A nanobody against a winged helix-turn-helix protein

The target is a DNA-binding winged helix-turn-helix protein from Burkholderiaceae, or possibly one domain of it: MTVTERPANYGTSMIGLGRFQIDLEMRTLHQSGTLVPVGSRAFDILAVLVSAAGRLVTKDELLDSVWPKTVVEENNIQVHLSALRKILGEDRNLIVTIPGRGYQLRQRPVESRAPAVESRAF

The starting nanobody, numbered sequentially along its chain, is: QVQLVETGGGLVQPGGSLRLSCAASGFKFIASAMGWARQVPGKGLEWVSYINVLGHAKYQDSVKGRFTISRDNAKSTVYLQMNSLKPEDTAVYYCATNWRLYGDEIGADSWGQGTQVTVSS

Computed backbone of the complex, before any changes:
């Protein structure tokens, strides 16, 4: 990158998530270059989980991170996780519920013998 | 590699103000929760404030109302505005990446070298 200084797929805000890309700056989710509609709170949950990068996020930590000024029941997390899992489809298992404790992104293994295609899909 | 450079420390009288800056590079700043911790001489490391990926801030009780954390994702920089400084705020202040807090126990992936804040007459 000699002129613009940024690779298209390595921008400061884009992160790969299975077949999807999350744009933290624009607050958007994409699949194969196409915008995928996602609710604001569902997006916020996903962003927190991505930021945790596979670490366990407790129920209280997630509630406090996404709803810092609102009294919200833990059941609201499940509503948004259900929506996220529907959107992710075959990638739904990337979001793991740890019963009684919280949630995390699967620490992926990317030992799926992934071809060079994943490096292009950033 | 990850680099965190804290600036803005110094000597200030009680009641004064300082603004700390932490310039970051070598990682996806926008995806990282960022935090400030401090170490008072003769004591352990103590969390001060942190700001998550959504821009929501948290503060240790002893600094609430006096300190304000903020982030500028375009500049990959996190700030700590410290007002109404007290002698007990004297410490080395450290910036850290991928911040997480479990009770009062701090987790972080990388730390800066720190900047000294001294509050004294």
């Amino acid at each position: 990158m000699t002129v613009t200084e940024r690779p298209a797929n390595y921008g400061t805000s884009m992160i790969g998530l299975g077949r999807f890309q999350i744009d933290l700056e624009m607050r958007t989710l994409h699949q194969s270059g196409t915008l995928v509609p996602v609710g604001s709170r569902a997006f916020d949950i996903l962003a927190v989980l991505v930021s945790a990068a596979g670490r366990l996020v407790t129920k209280d930590e997630l509630l406090d991170s996404v709803w810092p000024k609102t009294v919200v029941e833990e059941n609201n997390i499940q509503v948004h996780l259900s929506a996220l899992r529907k959107i992710l489809g075959e990638d739904r298992n990337l979001i793991v519920t740890i019963p009684g404790r919280g949630y995390q992104l699967r620490q992926r293994p990317v030992e799926s013998r992934a071809p060079a295609v994943e490096s292009r899909a950033f | 590699q990850v680099q965190l450079v804290e600036t803005g420390g110094g000597l200030v009288q009680p009641g004064g103000s300082l603004r700390l800056s932490c310039a970051a590079s070598g990682f996806k700043f926008i995806a990282s929760a960022m935090g400030w911790a401090r170490q008072v001489p003769g004591k352990g490391l103590e969390w001060v404030s942190y700001i998550n990926v959504l821009g929501h801030a948290k503060y240790q009780d002893s600094v609430k109302g006096r300190f304000t954390i903020s982030r500028d994702n375009a500049k990959s920089t996190v700030y700590l505005q410290m007002n109404s400084l007290k002698p007990e705020d004297t410490a080395v202040y450290y910036c850290a990446t991928n911040w997480r807090l479990y009770g009062d126990e701090i987790g972080a992936d990388s730390w800066g070298q720190g900047t000294q804040v001294t509050v004294s007459s």

Every structure and outcome here is a model's prediction of the interface, and none is a laboratory measurement.

We begin with two replacements in the binder's CDR2, V53T and K58H. This design comes out far behind the start in the prediction. Originally, V53 rests against the target's helical A47, V48 and S51, while K58 forms a salt bridge with the target's D64. Threonine brings a hydroxyl to a largely nonpolar patch, and histidine is shorter than lysine and mostly uncharged. Either could hurt, but the variant has no reliable pose to inspect.

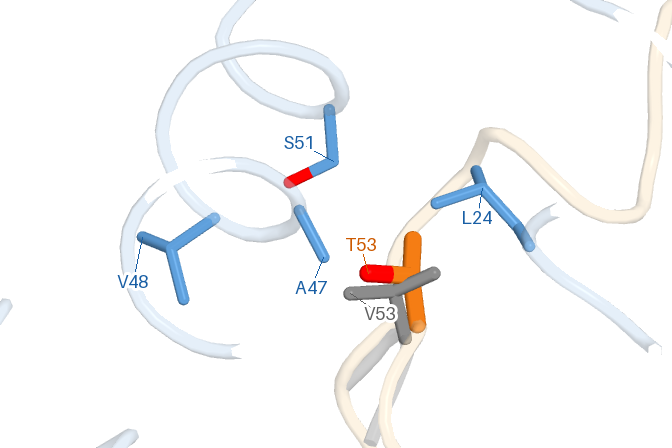
V53T beside target L24, A47, V48 and S51, with the old side chain gray, the new one orange and the target's residues blue. Here and below, any dashes link polar atoms that lie close in one sampled model; the text counts only contacts that most of the models share.

The second design combines A31G in CDR1 with V53G, and the modelled interface deteriorates sharply. In the start, the backbone of A31 hydrogen-bonds to the target's S51. Glycine could keep that bond, but it loosens the loop, and at 53 it removes the side chain that covers the helix. The model cannot place this binder with confidence.

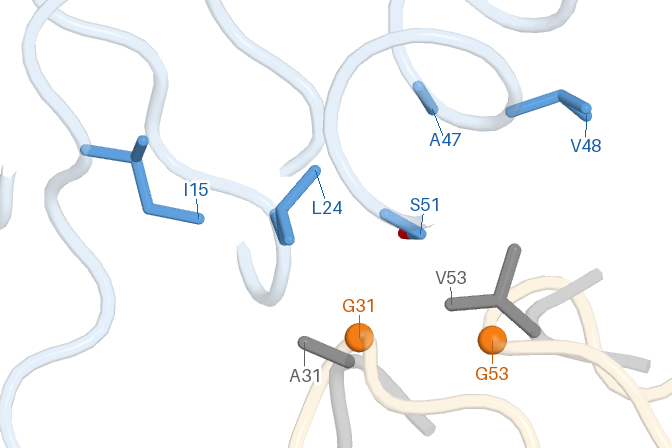
V53G and A31G near target I15, L24, A47, V48 and S51.

Next come S32T and V53N. Predicted affinity decreases greatly, again without a dependable pose. The binder's S32, in CDR1, only grazes the target's S51, so I suspect the asparagine, whose polar amide is a poor match for A47 and V48. With two changes at once, that remains an inference.

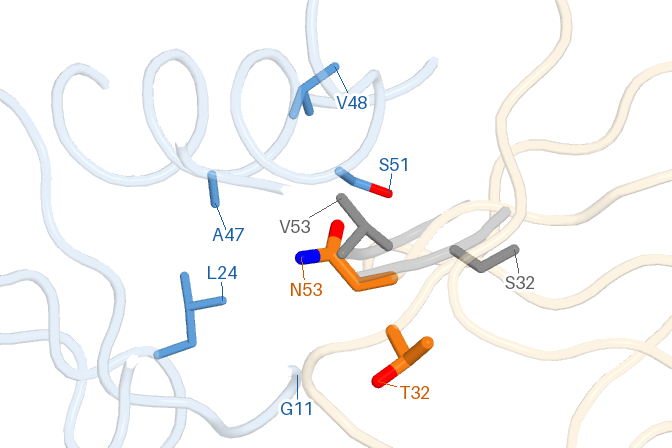
V53N and S32T near target L24, A47, V48 and S51.

Now we try I30V with R100L, a design far inferior by the score. I30 in CDR1 lies against the target's loop residues S13, L24 and E25, and valine offers one carbon less. R100 in CDR3 leans on the target's R55, positive charge beside positive charge. Leucine removes that repulsion, yet no convincing complex emerges, so whatever relief it brings is not enough in this pairing.

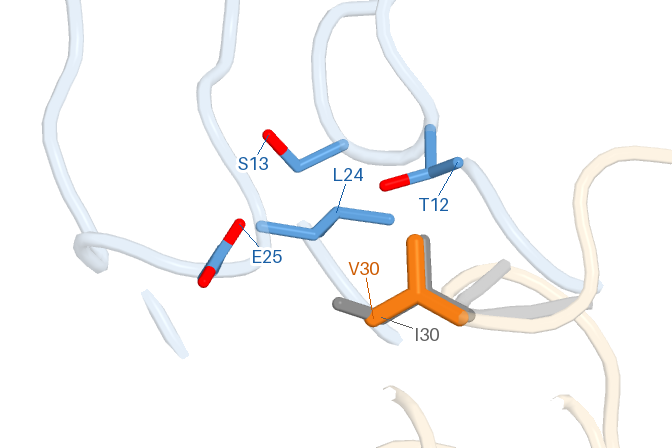
I30V laid onto the earlier pose, with target T12, S13, L24 and E25.

With S32N and L54S, the binder is predicted to bind much more weakly. L54 in CDR2 normally sits among the target's D44, V48 and V66. Serine is small and polar and would probably leave the two valines uncovered, although the uncertain pose keeps us from separating this from the change at 32.

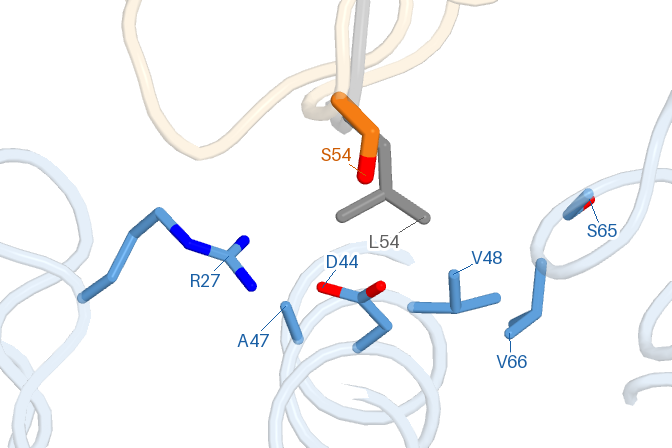
L54S laid onto the earlier pose, with target D44, V48, S65 and V66.

The following design carries K28L and N52Y, and it falls far behind in the prediction. K28 in CDR1 hydrogen-bonds to the backbone of the target's M14 and touches I15, while N52 in CDR2 hydrogen-bonds to the backbone of the target's S65. Leucine has no side-chain donor, and tyrosine may be too long to take over from asparagine. No trustworthy pose is found.

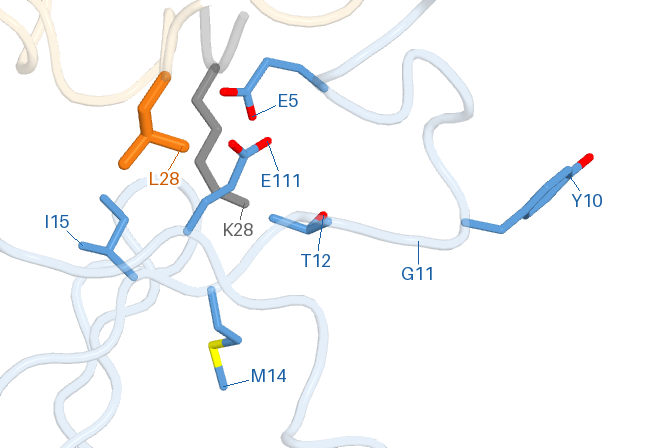
K28L near target T12, M14, I15 and E111.

Then we have I30D with Y102D. The modelled interface deteriorates badly, and the binder's position becomes uncertain. Aspartate at 30 would put a negative charge beside the target's nonpolar L24 and acidic E25, a plausible double penalty. Y102 in CDR3 only brushes the target's R55 and L56, so its role is harder to judge.

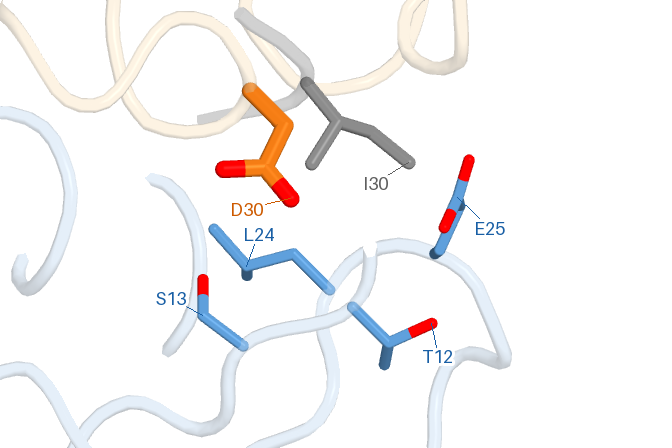
I30D near target T12, S13, L24 and E25.

Now take K28Y together with R100H. Predicted affinity increases, and this design becomes the running best. The pose shifts, and Y28 hydrogen-bonds to the backbone of the target's S13 in place of M14, while lying against S13, I15 and E111. Tyrosine offers both a broad ring and a hydrogen-bonding tip. Meanwhile H100 stays against the target's R55 without arginine's like charge. Both replacements make chemical sense, and we carry both forward without knowing how the credit divides.

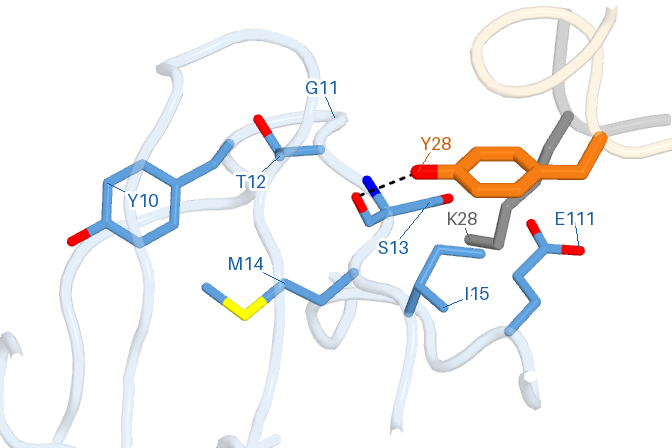
K28Y among target S13, M14, I15 and E111.

On that background we make Y28T and N52S, and the result is far inferior by the score. T28 only skims the target's S13 and I15, S52 holds no steady contact, and the neighbouring V53 loses touch with the target's V48. Both new side chains can form hydrogen bonds, but they seem too short to reach the old partners.

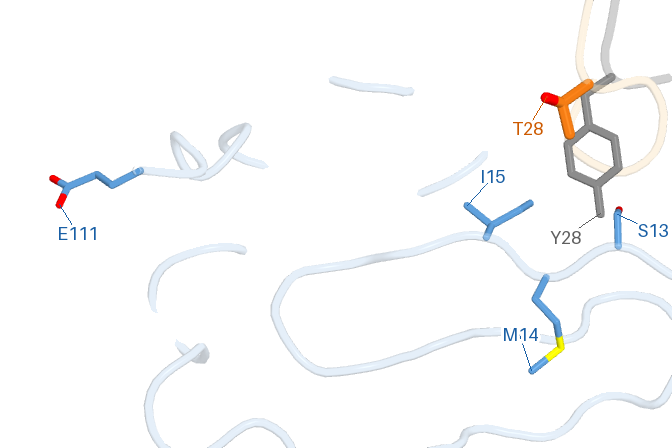
Y28T beside target S13, M14, I15 and E111.

Another design pairs S32Y with N52R. It is predicted to bind far more weakly than the running best, and no reliable pose forms. Both side chains grow considerably, one where serine only just meets the target's S51, the other where asparagine bonds to the backbone of S65. Crowding is a reasonable guess.

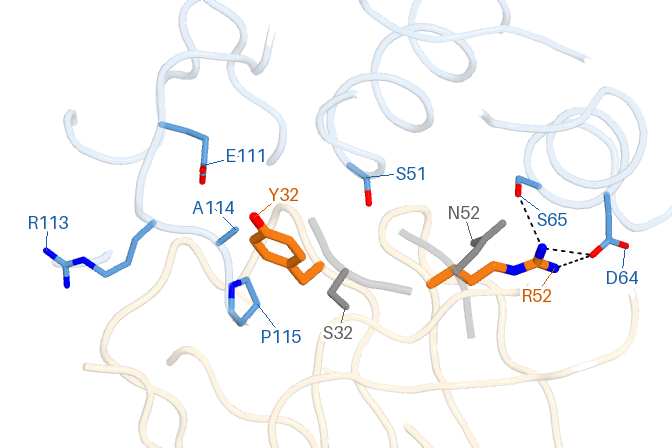
S32Y and N52R near target S51, D64, S65 and E111.

Here is V53T on its own. It comes out behind the running best in the prediction. The pose shifts, and T53 keeps the target's A47 and S51 but loses V48. Threonine is nearly valine's shape, with a hydroxyl in place of a methyl, so this suggests that the site wants nonpolar surface. That also fits the earlier designs with glycine and asparagine here.

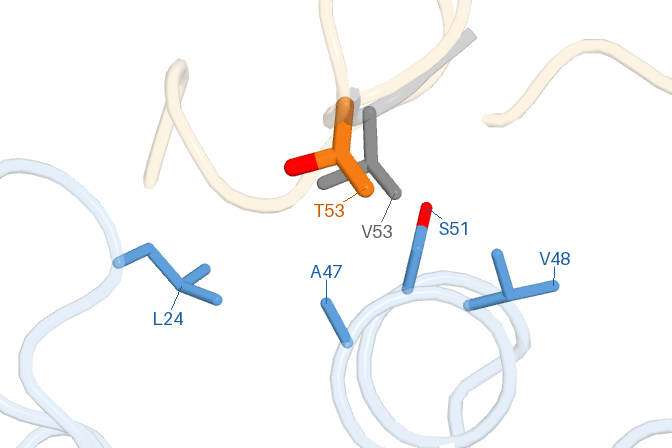
V53T beside target L24, A47, V48 and S51.

We turn to E105R, a single replacement in CDR3. The design is superior by the score and becomes the running best. Neither glutamate nor arginine makes a steady contact with the target, so the contacts do not explain the gain. The charge reversal might act through the loop's shape or at long range.

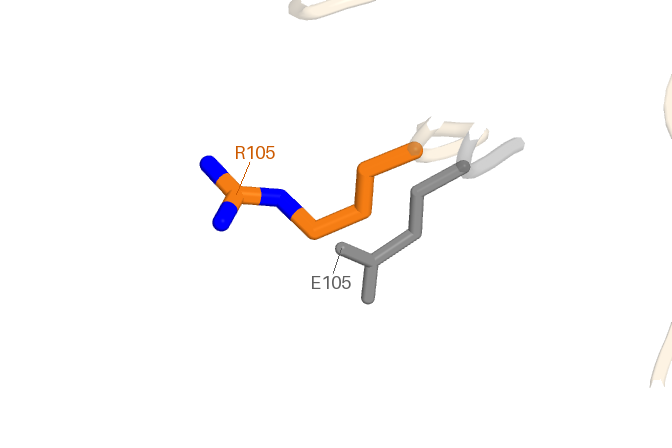
E105R, with no target residue close enough to be drawn.

Keeping R105, we try Y28K and H100Y. Predicted affinity decreases steeply, and the pose moves. K28 bonds to the backbone of the target's T12 and still meets I15, but gives up tyrosine's contacts with S13 and E111. In the running best, H100 both touches the target's R55 and hydrogen-bonds to it, whereas Y100 only touches it. An uncharged ring at 100 may therefore be insufficient, though the loss could come from either position.

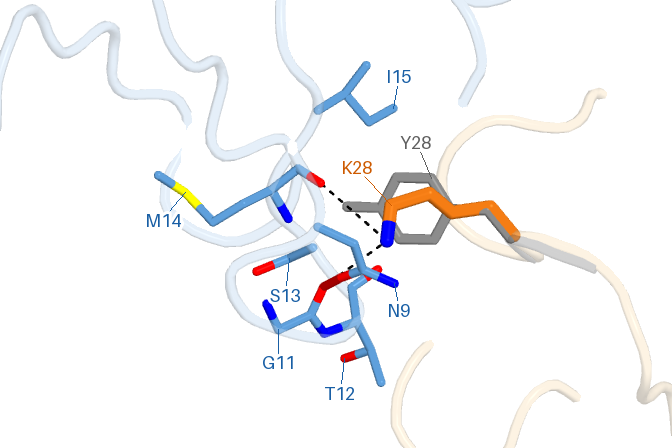
Y28K, with the old binder laid onto the new pose, near target T12, S13, M14 and I15.

Next, H56L in CDR2 is combined with G107V in CDR3. The modelled interface improves, and both replacements enter the running best. H56 hydrogen-bonds to the backbone of the target's S65 and touches P68, whereas L56 settles against D64 and S65. As the pose shifts, the binder's N52 trades the backbone of S65 for its side chain, and L54 gains contact with S65 too. CDR2 appears to fit this helix more snugly. Position 107 has no steady target contact before or after.

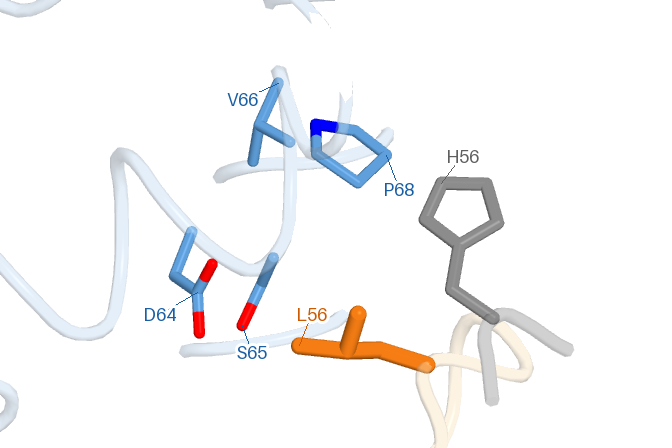
H56L beside target D64, S65, V66 and P68.

With V53H and H100D, the design lands far behind the running best in the prediction. Histidine is bulkier and more polar than valine, probably awkward against the target's A47, V48 and S51. Aspartate at 100 might be expected to attract the target's R55, but the model finds no credible pose, so we cannot tell whether it would help alone.

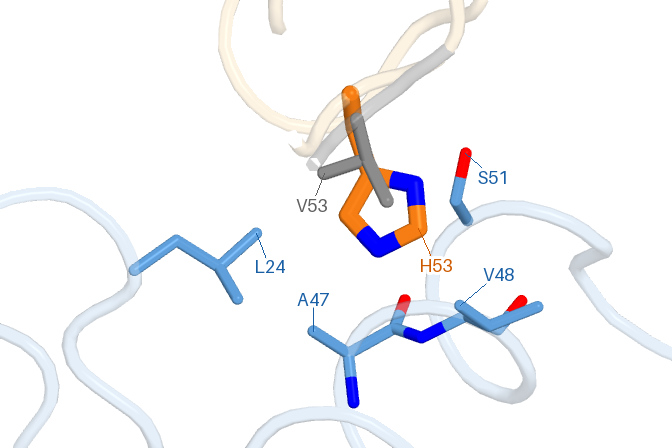
V53H laid onto the earlier pose, with target L24, A47, V48 and S51.

A31S with L54M is predicted to bind much more weakly, also without a settled pose. Serine adds a hydroxyl where the binder's backbone bonds to the target's S51. Methionine stays hydrophobic but swaps leucine's branched shape for a longer, flexible chain among the target's D44, V48, S65 and V66. One or both sites may be particular about shape.

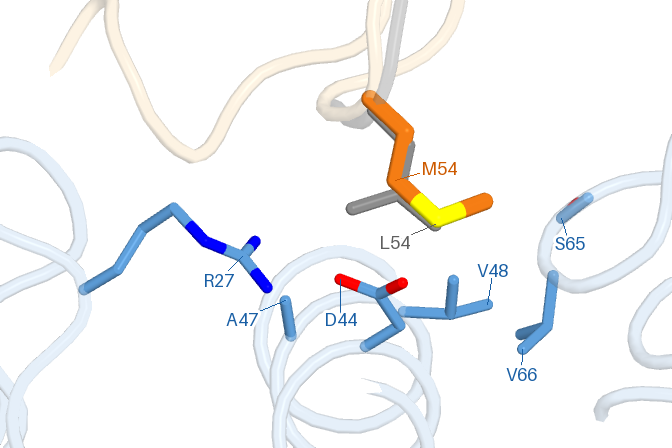
L54M laid onto the earlier pose, with target D44, V48, S65 and V66.

Now L56H restores histidine while V107 stays, and predicted affinity decreases. H56 regains its bond to the backbone of the target's S65 and its contact with P68, but the binder's N52 loses its bond to the S65 side chain, and L54 no longer touches S65. This isolates a contribution from leucine at 56, apparently through how it seats its neighbours. Here the residue that makes its own hydrogen bond is the less favored one.

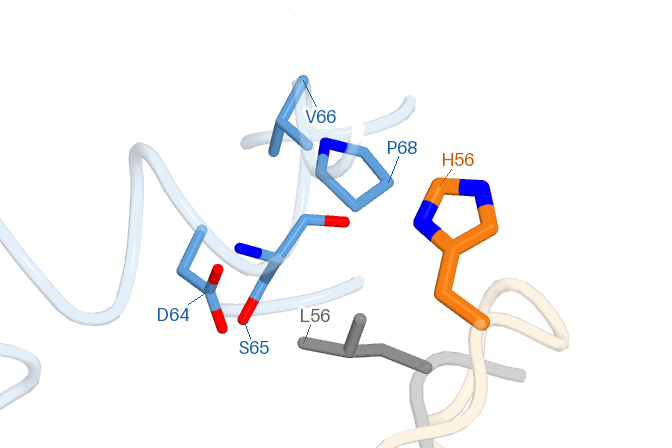
L56H beside target D64, S65, V66 and P68.

The best design overall thus carries K28Y, H56L, R100H, E105R and G107V. It comes out far ahead of the start in the prediction, with a confidently modelled interface, and its sequence is: QVQLVETGGGLVQPGGSLRLSCAASGFYFIASAMGWARQVPGKGLEWVSYINVLGLAKYQDSVKGRFTISRDNAKSTVYLQMNSLKPEDTAVYYCATNWHLYGDRIVADSWGQGTQVTVSS

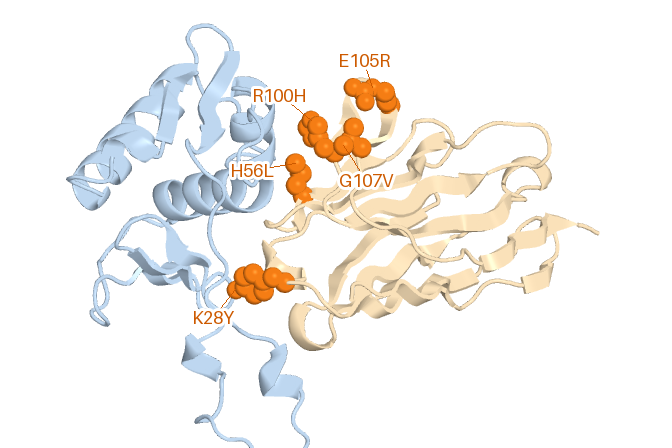
The final complex, with the target pale blue, the binder pale orange and the side chains that differ from the start as orange spheres.

So what does this target want? The predictions favor a compact, nonpolar CDR2 against its helices: V53 on A47, V48 and S51, L54 among D44, V48, S65 and V66, and L56 on D64 and S65. Around these, the binder's N52 hydrogen-bonds to S65 and its K58 pairs with D64. In CDR1, the favored design has a long aromatic hydrogen bonder, Y28, reaching the target's S13, I15 and E111, a hydrophobic I30 on L24 and E25, and a small A31 whose backbone bonds to S51. In CDR3, it has the mostly neutral H100 bonding to the target's R55, along with R105, whose benefit is unexplained, and V107, whose effect is never isolated.

The single replacements argue against a polar side chain at 53 and against histidine at 56. The paired ones suggest, less firmly, avoiding a short side chain at 28, a smaller or acidic one at 30, a change of size at 52, and any departure from leucine at 54.